Designing a minibinder against a bacterial four helix bundle protein

Target sequence: MKDFRKLNVWQKAHELALEVYGATASFPRDEIYGLTSQIRRACVSIPANIAEGCGGQGDAEFGRFLQIAMGSASELEYHLILARELGFLKEEDSASLNKQVTEVKRMITVLIQRVKRLAVGSQPSTLRSQRSAVAESR

Starting binder: SILNPEEQEARLDELDAQIAEVNAKLRAGLDILAYEPGLTKAQEDSVEAEMDVLVAERARLRAELEAVENQ

Folding the sequences together gives this model.
């Protein structure tokens, strides 16, 4: 994969992380090392793992890091449920963030599936000898 | 049918070229899904359906390549 900054799913995940930081800024001070820390770690992990997958070697490694990012997205989804039920998130913020997490998860799923299909039987026949241009010119 | 060495090499070259073309189309499809801004659900479904057809074609070409290689 190429530049992660141009990847649609990375852009969505990065925007989500910015929104989570904004939404958690008003969380109780007692949560600085609790839920606030956990939710922010989870949301940053999504675009960070997508970016790491883009720097790796080939489609299989990209798919592996997408799986890790999916796990972080699921963790964030739980944290958002908890934050709402504890009364730390307004309903409109919770709804907006859940919609964004769901969209990010959907996009990750599509890419994982298609990267797997690219990898199946994708080995080039590089073991065959090439005909020599010199031999043909004779 | 059994090909002589020159015919076998020519057929393998042809199949390799066809597989390379299919692989290029598959990569183009992935690039659309990954990088194309503003993709609608219908556009995504169309690209995914074309990629499914291409995967099936690649499997068929690779089976033929193996058969020619192992004749």
């Amino acid at each position: 994969m190429k530049d992660f900054r141009k990847l649609n799913v990375w852009q969505k995940a990065h925007e989500l992380a910015l929104e989570v930081y904004g939404a958690t800024a008003s969380f109780p001070r007692d949560e600085i090392y609790g839920l606030t820390s956990q939710i922010r770690r989870a949301c940053v992990s999504i675009p960070a793992n997508i970016a790491e997958g883009c720097g790796g070697q080939g489609d299989a490694e990209f798919g592996r890091f997408l799986q890790i990012a999916m796990g972080s997205a699921s963790e964030l989804e739980y944290h958002l449920i908890l934050a709402r039920e504890l009364g730390f998130l307004k309903e409109e913020d919770s709804a907006s963030l859940n919609k964004q997490v769901t969209e990010v998860k959907r996009m990750i799923t599509v890419l994982i599936q298609r990267v797997k299909r690219l990898a199946v039987g994708s080995q080039p026949s590089t073991l065959r000898s090439q005909r020599s241009a010199v031999a043909e010119s004779r | 049918s059994i090909l002589n060495p020159e015919e076998q090499e020519a057929r393998l070259d042809e199949l390799d070229a066809q597989i390379a073309e299919v692989n290029a189309k598959l990569r183009a499809g992935l690039d659309i899904l990954a990088y194309e801004p503003g993709l609608t659900k219908a556009q995504e479904d169309s690209v995914e359906a074309e990629m499914d057809v291409l995967v099936a074609e690649r499997a068929r070409l690779r089976a033929e390549l193996e058969a020619v290689e192992n004749q």

Every structure and binding effect described here is a computational prediction, not a measurement.

Step 1. Should E36H go into the affinity-maturation round? Prediction: No; it seems to undermine binding. Binder Glu36, in the loop between the two helices, hydrogen-bonds through its backbone to target Asn8. With histidine, the binder finds no reliable placement. That contact does not explain the loss, since histidine has the same backbone.

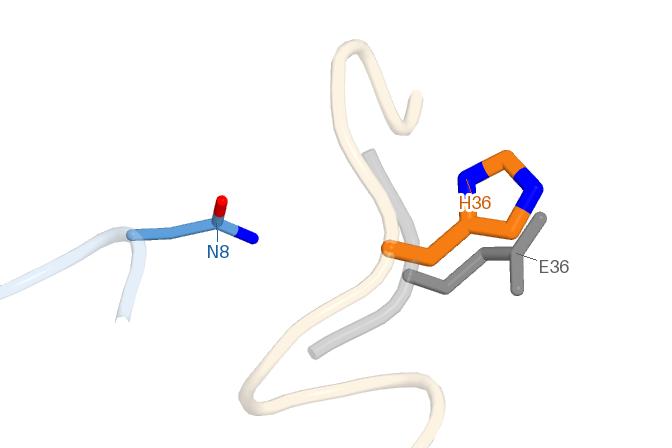
E36H near target Asn8, with the old side chain gray, the new one orange and target residues blue. The close-ups each come from a single predicted structure, whose polar contacts are dashed; the text follows the consensus of the predictions, so the two can differ.

Step 2. Briefly, what does L30I do to binding? Prediction: It impairs it. Leu30, in the binder's first helix, rests against target Val115 and Leu118, whereas the isoleucine version cannot be placed with confidence. Isoleucine is equally hydrophobic but branches nearer the backbone, so shape probably matters here.

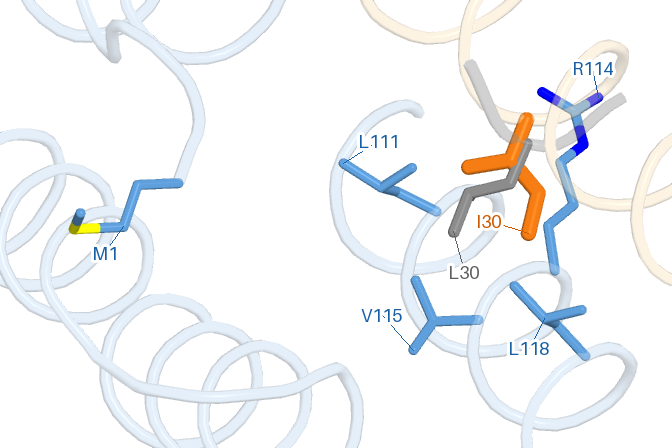
L30I with target Leu111, Arg114, Val115 and Leu118.

Step 3. Is A34L deleterious to binding? Prediction: No; it is advantageous. Binder Ala34, late in the first helix, makes only hydrogen bonds from its backbone to target Asn8. Leucine keeps the backbone-to-backbone bond and reaches target Leu7, Phe62 and Leu111. Covering this hydrophobic patch apparently outweighs binder Tyr35's lost contacts with target Met1 and Lys2. A34L is carried forward.

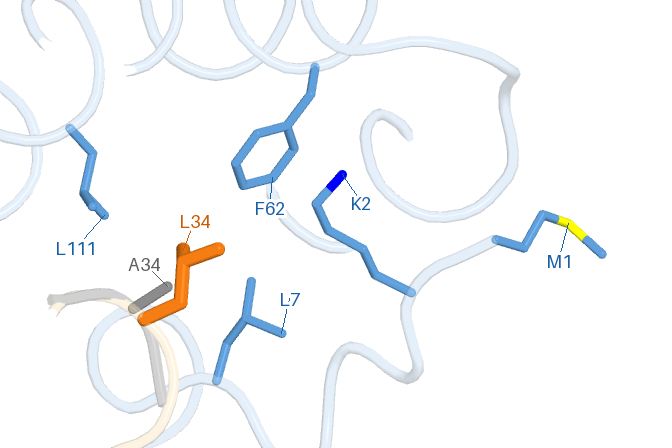
A34L with target Leu7, Phe62 and Leu111.

Step 4. True or false: relative to the best design so far, R27A favors binding. Prediction: False; it strongly disfavors it. Arg27, in the binder's first helix, forms a salt bridge with target Asp59 and lies against Leu118. Alanine leaves no dependable binding arrangement, probably because it offers neither the charge nor the reach.

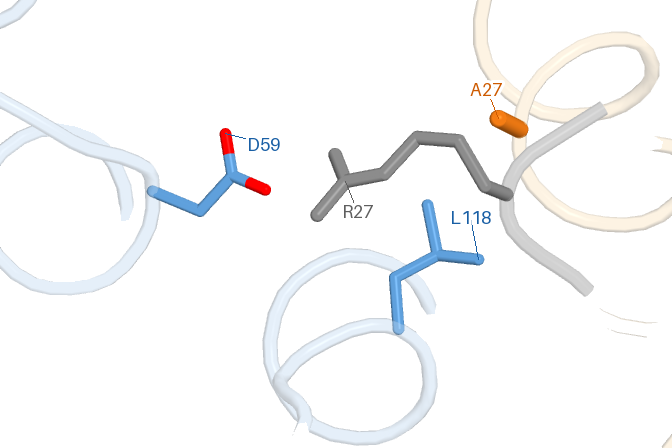
R27A with target Asp59 and Leu118.

Step 5. Does L33F/E36M tighten or loosen the grip on the target? Prediction: It loosens it. In the binder's first helix, Leu33 only grazes the target, while phenylalanine presses on target Val110 and Arg114. In the loop, Met36 keeps the backbone bond to target Asn8. Binder Asp52 switches its salt bridge from target Arg114 to Arg117, and binder Glu48 and Arg58 lose packing. The ring may crowd its neighbors, but the two mutations cannot be judged separately.

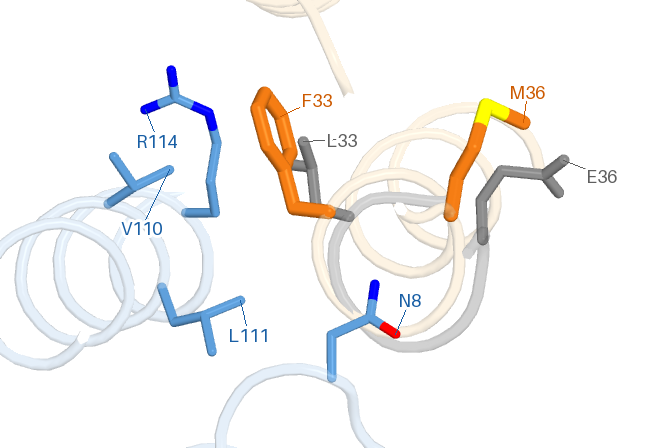
L33F/E36M with target Asn8, Val110 and Arg114.

Step 6. Before V55F goes on the order sheet, does it hurt binding? Prediction: No, it helps greatly. Val55, in the binder's second helix, touches target Arg117; phenylalanine spans both Arg114 and Arg117. An aromatic face suits arginine's long chain and flat charged tip, which probably explains the gain. Binder Asp52 also adds a salt bridge to target Arg117. V55F is kept.

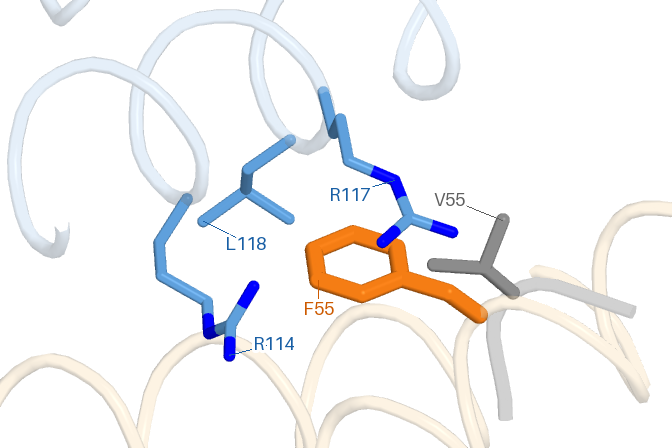
V55F with target Arg114, Arg117 and Leu118.

Step 7. Should L26Y/E44I go into the affinity-maturation round? Prediction: No; it seems to undermine binding severely. In the binder's first helix, Tyr26 keeps leucine's contact with target Leu118, adds Arg117 and hydrogen-bonds to the Arg114 backbone. In the second, Ile44 gives up glutamate's salt bridge to target Arg106, along with an unfavorable approach to Glu103. Binder Phe55 also comes off target Arg114. Either the lost bridge or crowding by tyrosine could be responsible.

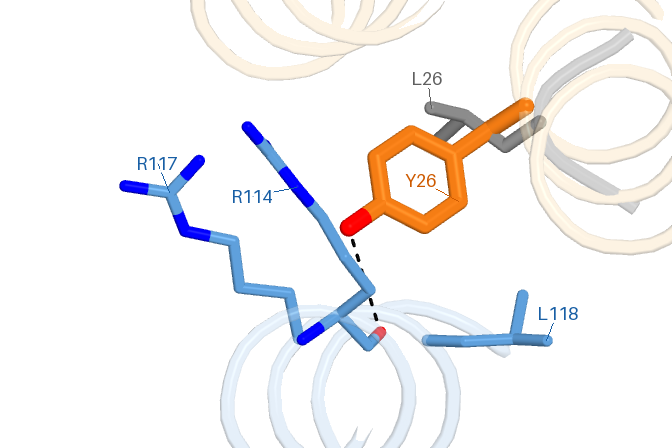
L26Y with target Arg114, Arg117 and Leu118.

Step 8. Briefly, what does D16E do to binding? Prediction: Essentially nothing. Aspartate and glutamate at this position in the binder's first helix both pair with target Arg128, so the extra length appears to add little. The mutation is not adopted here.

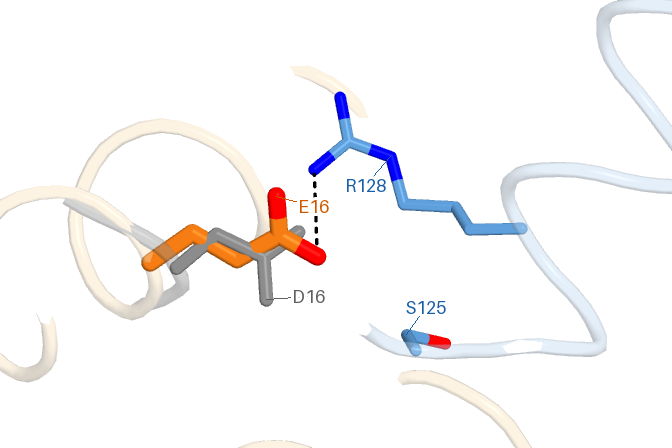
D16E with target Ser125 and Arg128.

Step 9. Is Y35S/R58A deleterious to binding? Prediction: Yes, it is. Tyr35, ending the binder's first helix, covers target Lys2, Lys6 and Leu7 and hydrogen-bonds to the Lys2 backbone; serine scarcely reaches the surface. In the second helix, Ala58 loses arginine's bond to the target's Arg117 backbone and its contact with Gly121. Both mutations shrink the interface, and either could account for the decline.

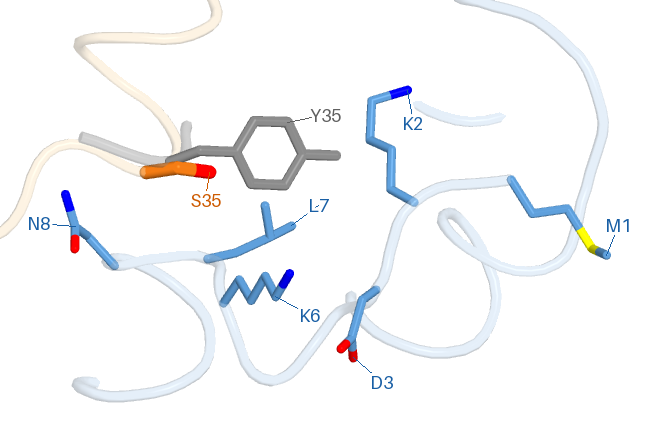
Y35S with target Lys2, Lys6 and Leu7.

Step 10. True or false: relative to the best design so far, D16E/Y35W favors binding. Prediction: True. Binder Trp35 lacks tyrosine's hydrogen bond but lays a broader ring over target Lys2, Lys6 and Leu7. Binder Glu16 now only brushes target Ser125 and Arg128, without a salt bridge. Since D16E alone is neutral in step 8, tryptophan is the likely source of the gain. Both mutations are carried forward.

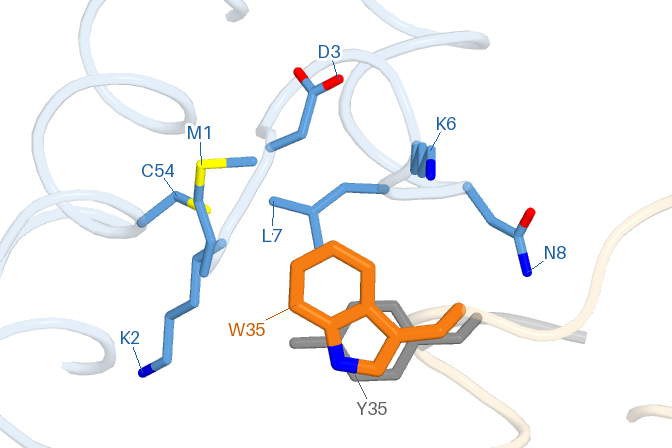
Y35W with target Lys2, Lys6 and Leu7.

Step 11. Does S46A tighten or loosen the grip? Prediction: Neither, most likely. Neither serine nor alanine at this position in the binder's second helix makes lasting contact with the target. The best design so far stands.

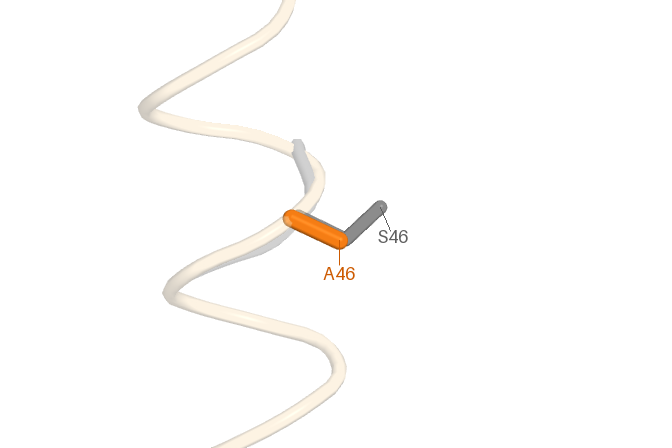
S46A, with no target residue close enough to show.

Step 12. Before V53P goes on the order sheet, does it hurt binding? Prediction: Yes, binding suffers badly. Neither valine nor proline here steadily touches the target, but proline lacks the amide hydrogen a helix needs and probably distorts the binder's second helix. Consistent with that, binder Glu48 switches its salt bridge from target Arg106 to Arg114.

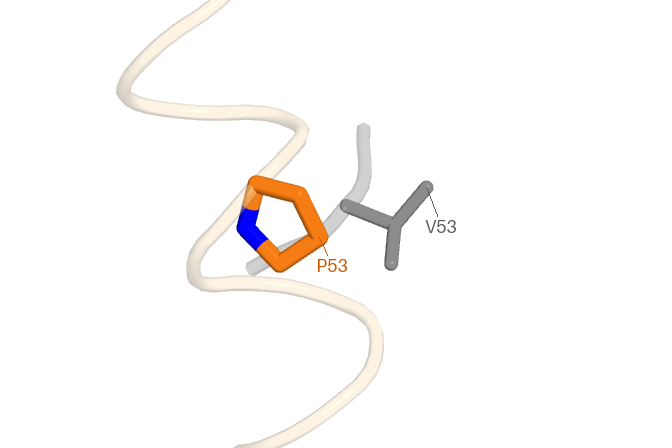
V53P, with no target residue near enough to draw.

Step 13. Should N23R/R58T go into the affinity-maturation round? Prediction: It is optional; binding seems unaffected. In the binder's first helix, Asn23 hardly meets the target, while arginine bonds to the backbone of target Leu118 and Gly121 and contacts Ser122. In the second, Thr58 loses arginine's hold on target Arg117, Leu118 and Gly121. Gain and loss may cancel, and the pair is not kept.

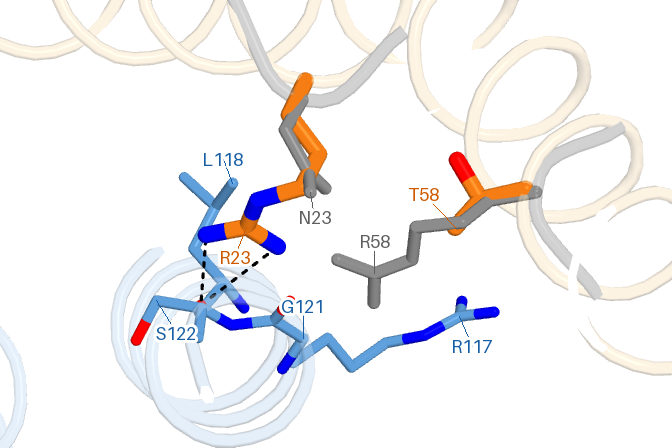
N23R/R58T with target Arg117, Leu118, Gly121 and Ser122.

Step 14. Briefly, what does E48Q do to binding? Prediction: It impairs it. Glu48, in the binder's second helix, pairs with target Arg106 and leans on Val110. Glutamine keeps the packing, but probably suffers from losing the salt bridge with no new bond in return.

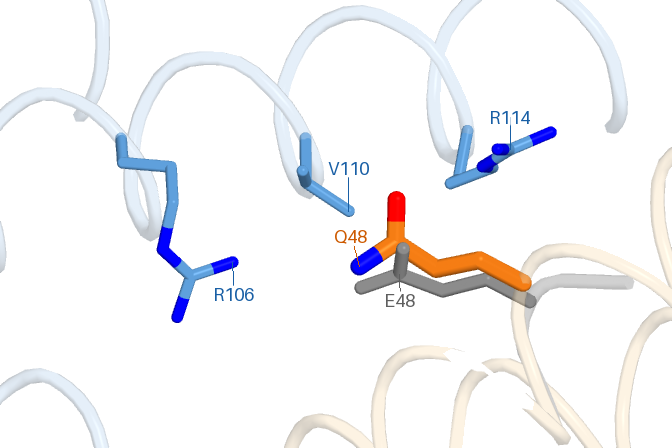
E48Q with target Arg106, Val110 and Arg114.

Step 15. Is N23R/A59D deleterious to binding? Prediction: No, it is neutral. Binder Arg23 this time only rests on target Ser122. In the binder's second helix, Asp59 forms a salt bridge with target Arg117 where alanine made no steady contact, but binder Asp52 loses its own bridge to that arginine. This looks like a trade, and neither mutation is retained.

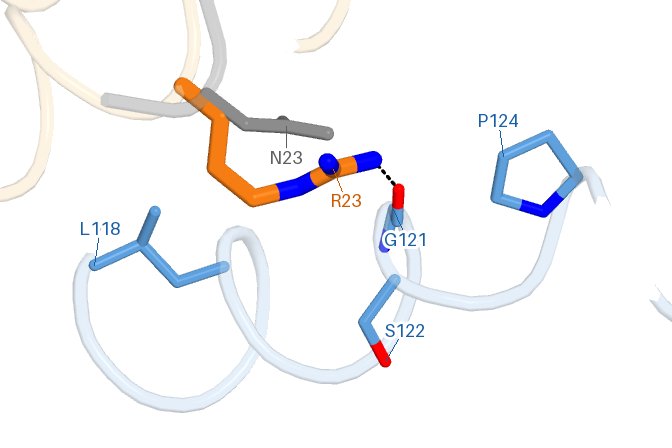
N23R with target Leu118, Gly121 and Ser122.

Step 16. True or false: relative to the best design so far, E48N favors binding. Prediction: False; binding is about unchanged. Binder Asn48 gives up target Arg106 and Val110 but, unlike glutamine, hydrogen-bonds to Arg114. That bond, plus a new one from binder Asn23 to target Gly121, may compensate. Glu48 stays.

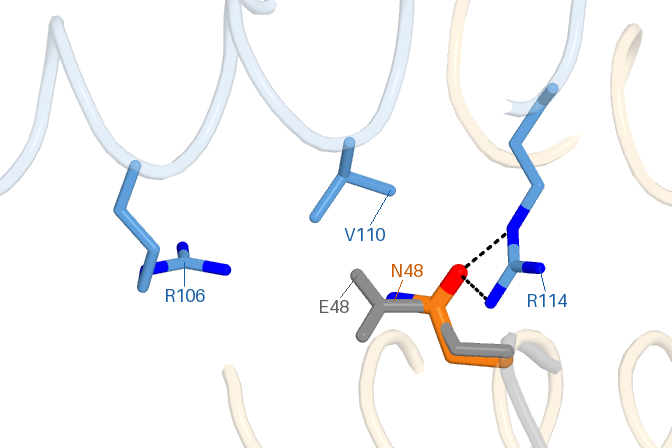
E48N with target Arg106, Val110 and Arg114.

Step 17. Does E9D/E48N tighten or loosen the grip? Prediction: Probably neither. Early in the binder's first helix, Asp9 pairs with target Arg131 in place of glutamate's partner, Arg128. Binder Asn48 again exchanges target Arg106 and Val110 for Arg114. These swaps appear roughly even, and the pair is not adopted.

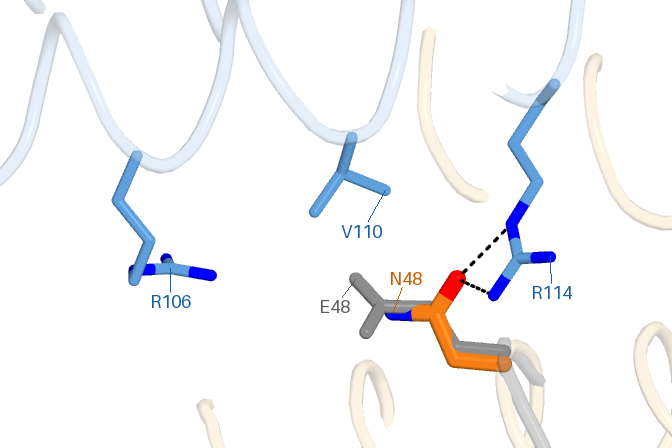
E48N with target Arg106, Val110 and Arg114, in the E9D/E48N design.

The best design overall comes from step 10. It carries D16E/A34L/Y35W/V55F and is predicted to bind far better than the start, with a confidently modelled interface.

Final binder: SILNPEEQEARLDELEAQIAEVNAKLRAGLDILLWEPGLTKAQEDSVEAEMDVLFAERARLRAELEAVENQ

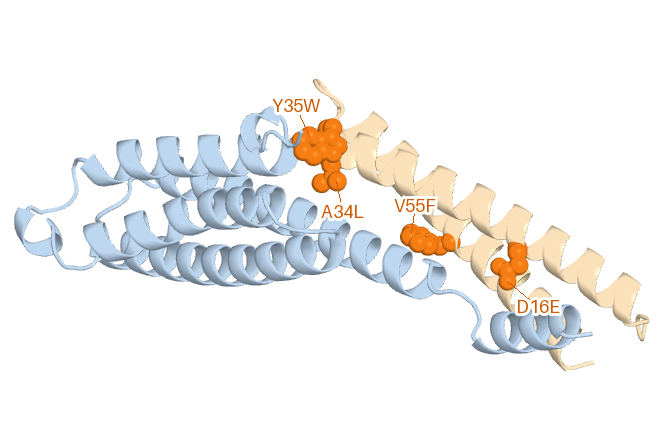
The final complex, with the target pale blue, the binder pale orange and the mutated side chains as orange spheres.

What does this target want from a binder? The predictions favor well-fitted hydrophobic side chains: leucine at binder position 34 against target Leu7, Phe62 and Leu111, tryptophan at 35 over Lys2, Lys6 and Leu7, and phenylalanine at 55 across Arg114 and Arg117. They also favor keeping binder Leu30 against target Val115, binder Arg27 opposite target Asp59, and Glu36 in the loop that bonds to target Asn8.

Around this core, acidic binder residues at 9, 13, 44, 48 and 52 meet the target's arginines, though asparagine can serve at 48. The predictions argue against isoleucine at 30, alanine at 27, histidine at 36, glutamine at 48 and proline within the second helix, as well as the pairs L33F/E36M, L26Y/E44I and Y35S/R58A. New contacts that come at the expense of existing ones often bring no predicted gain.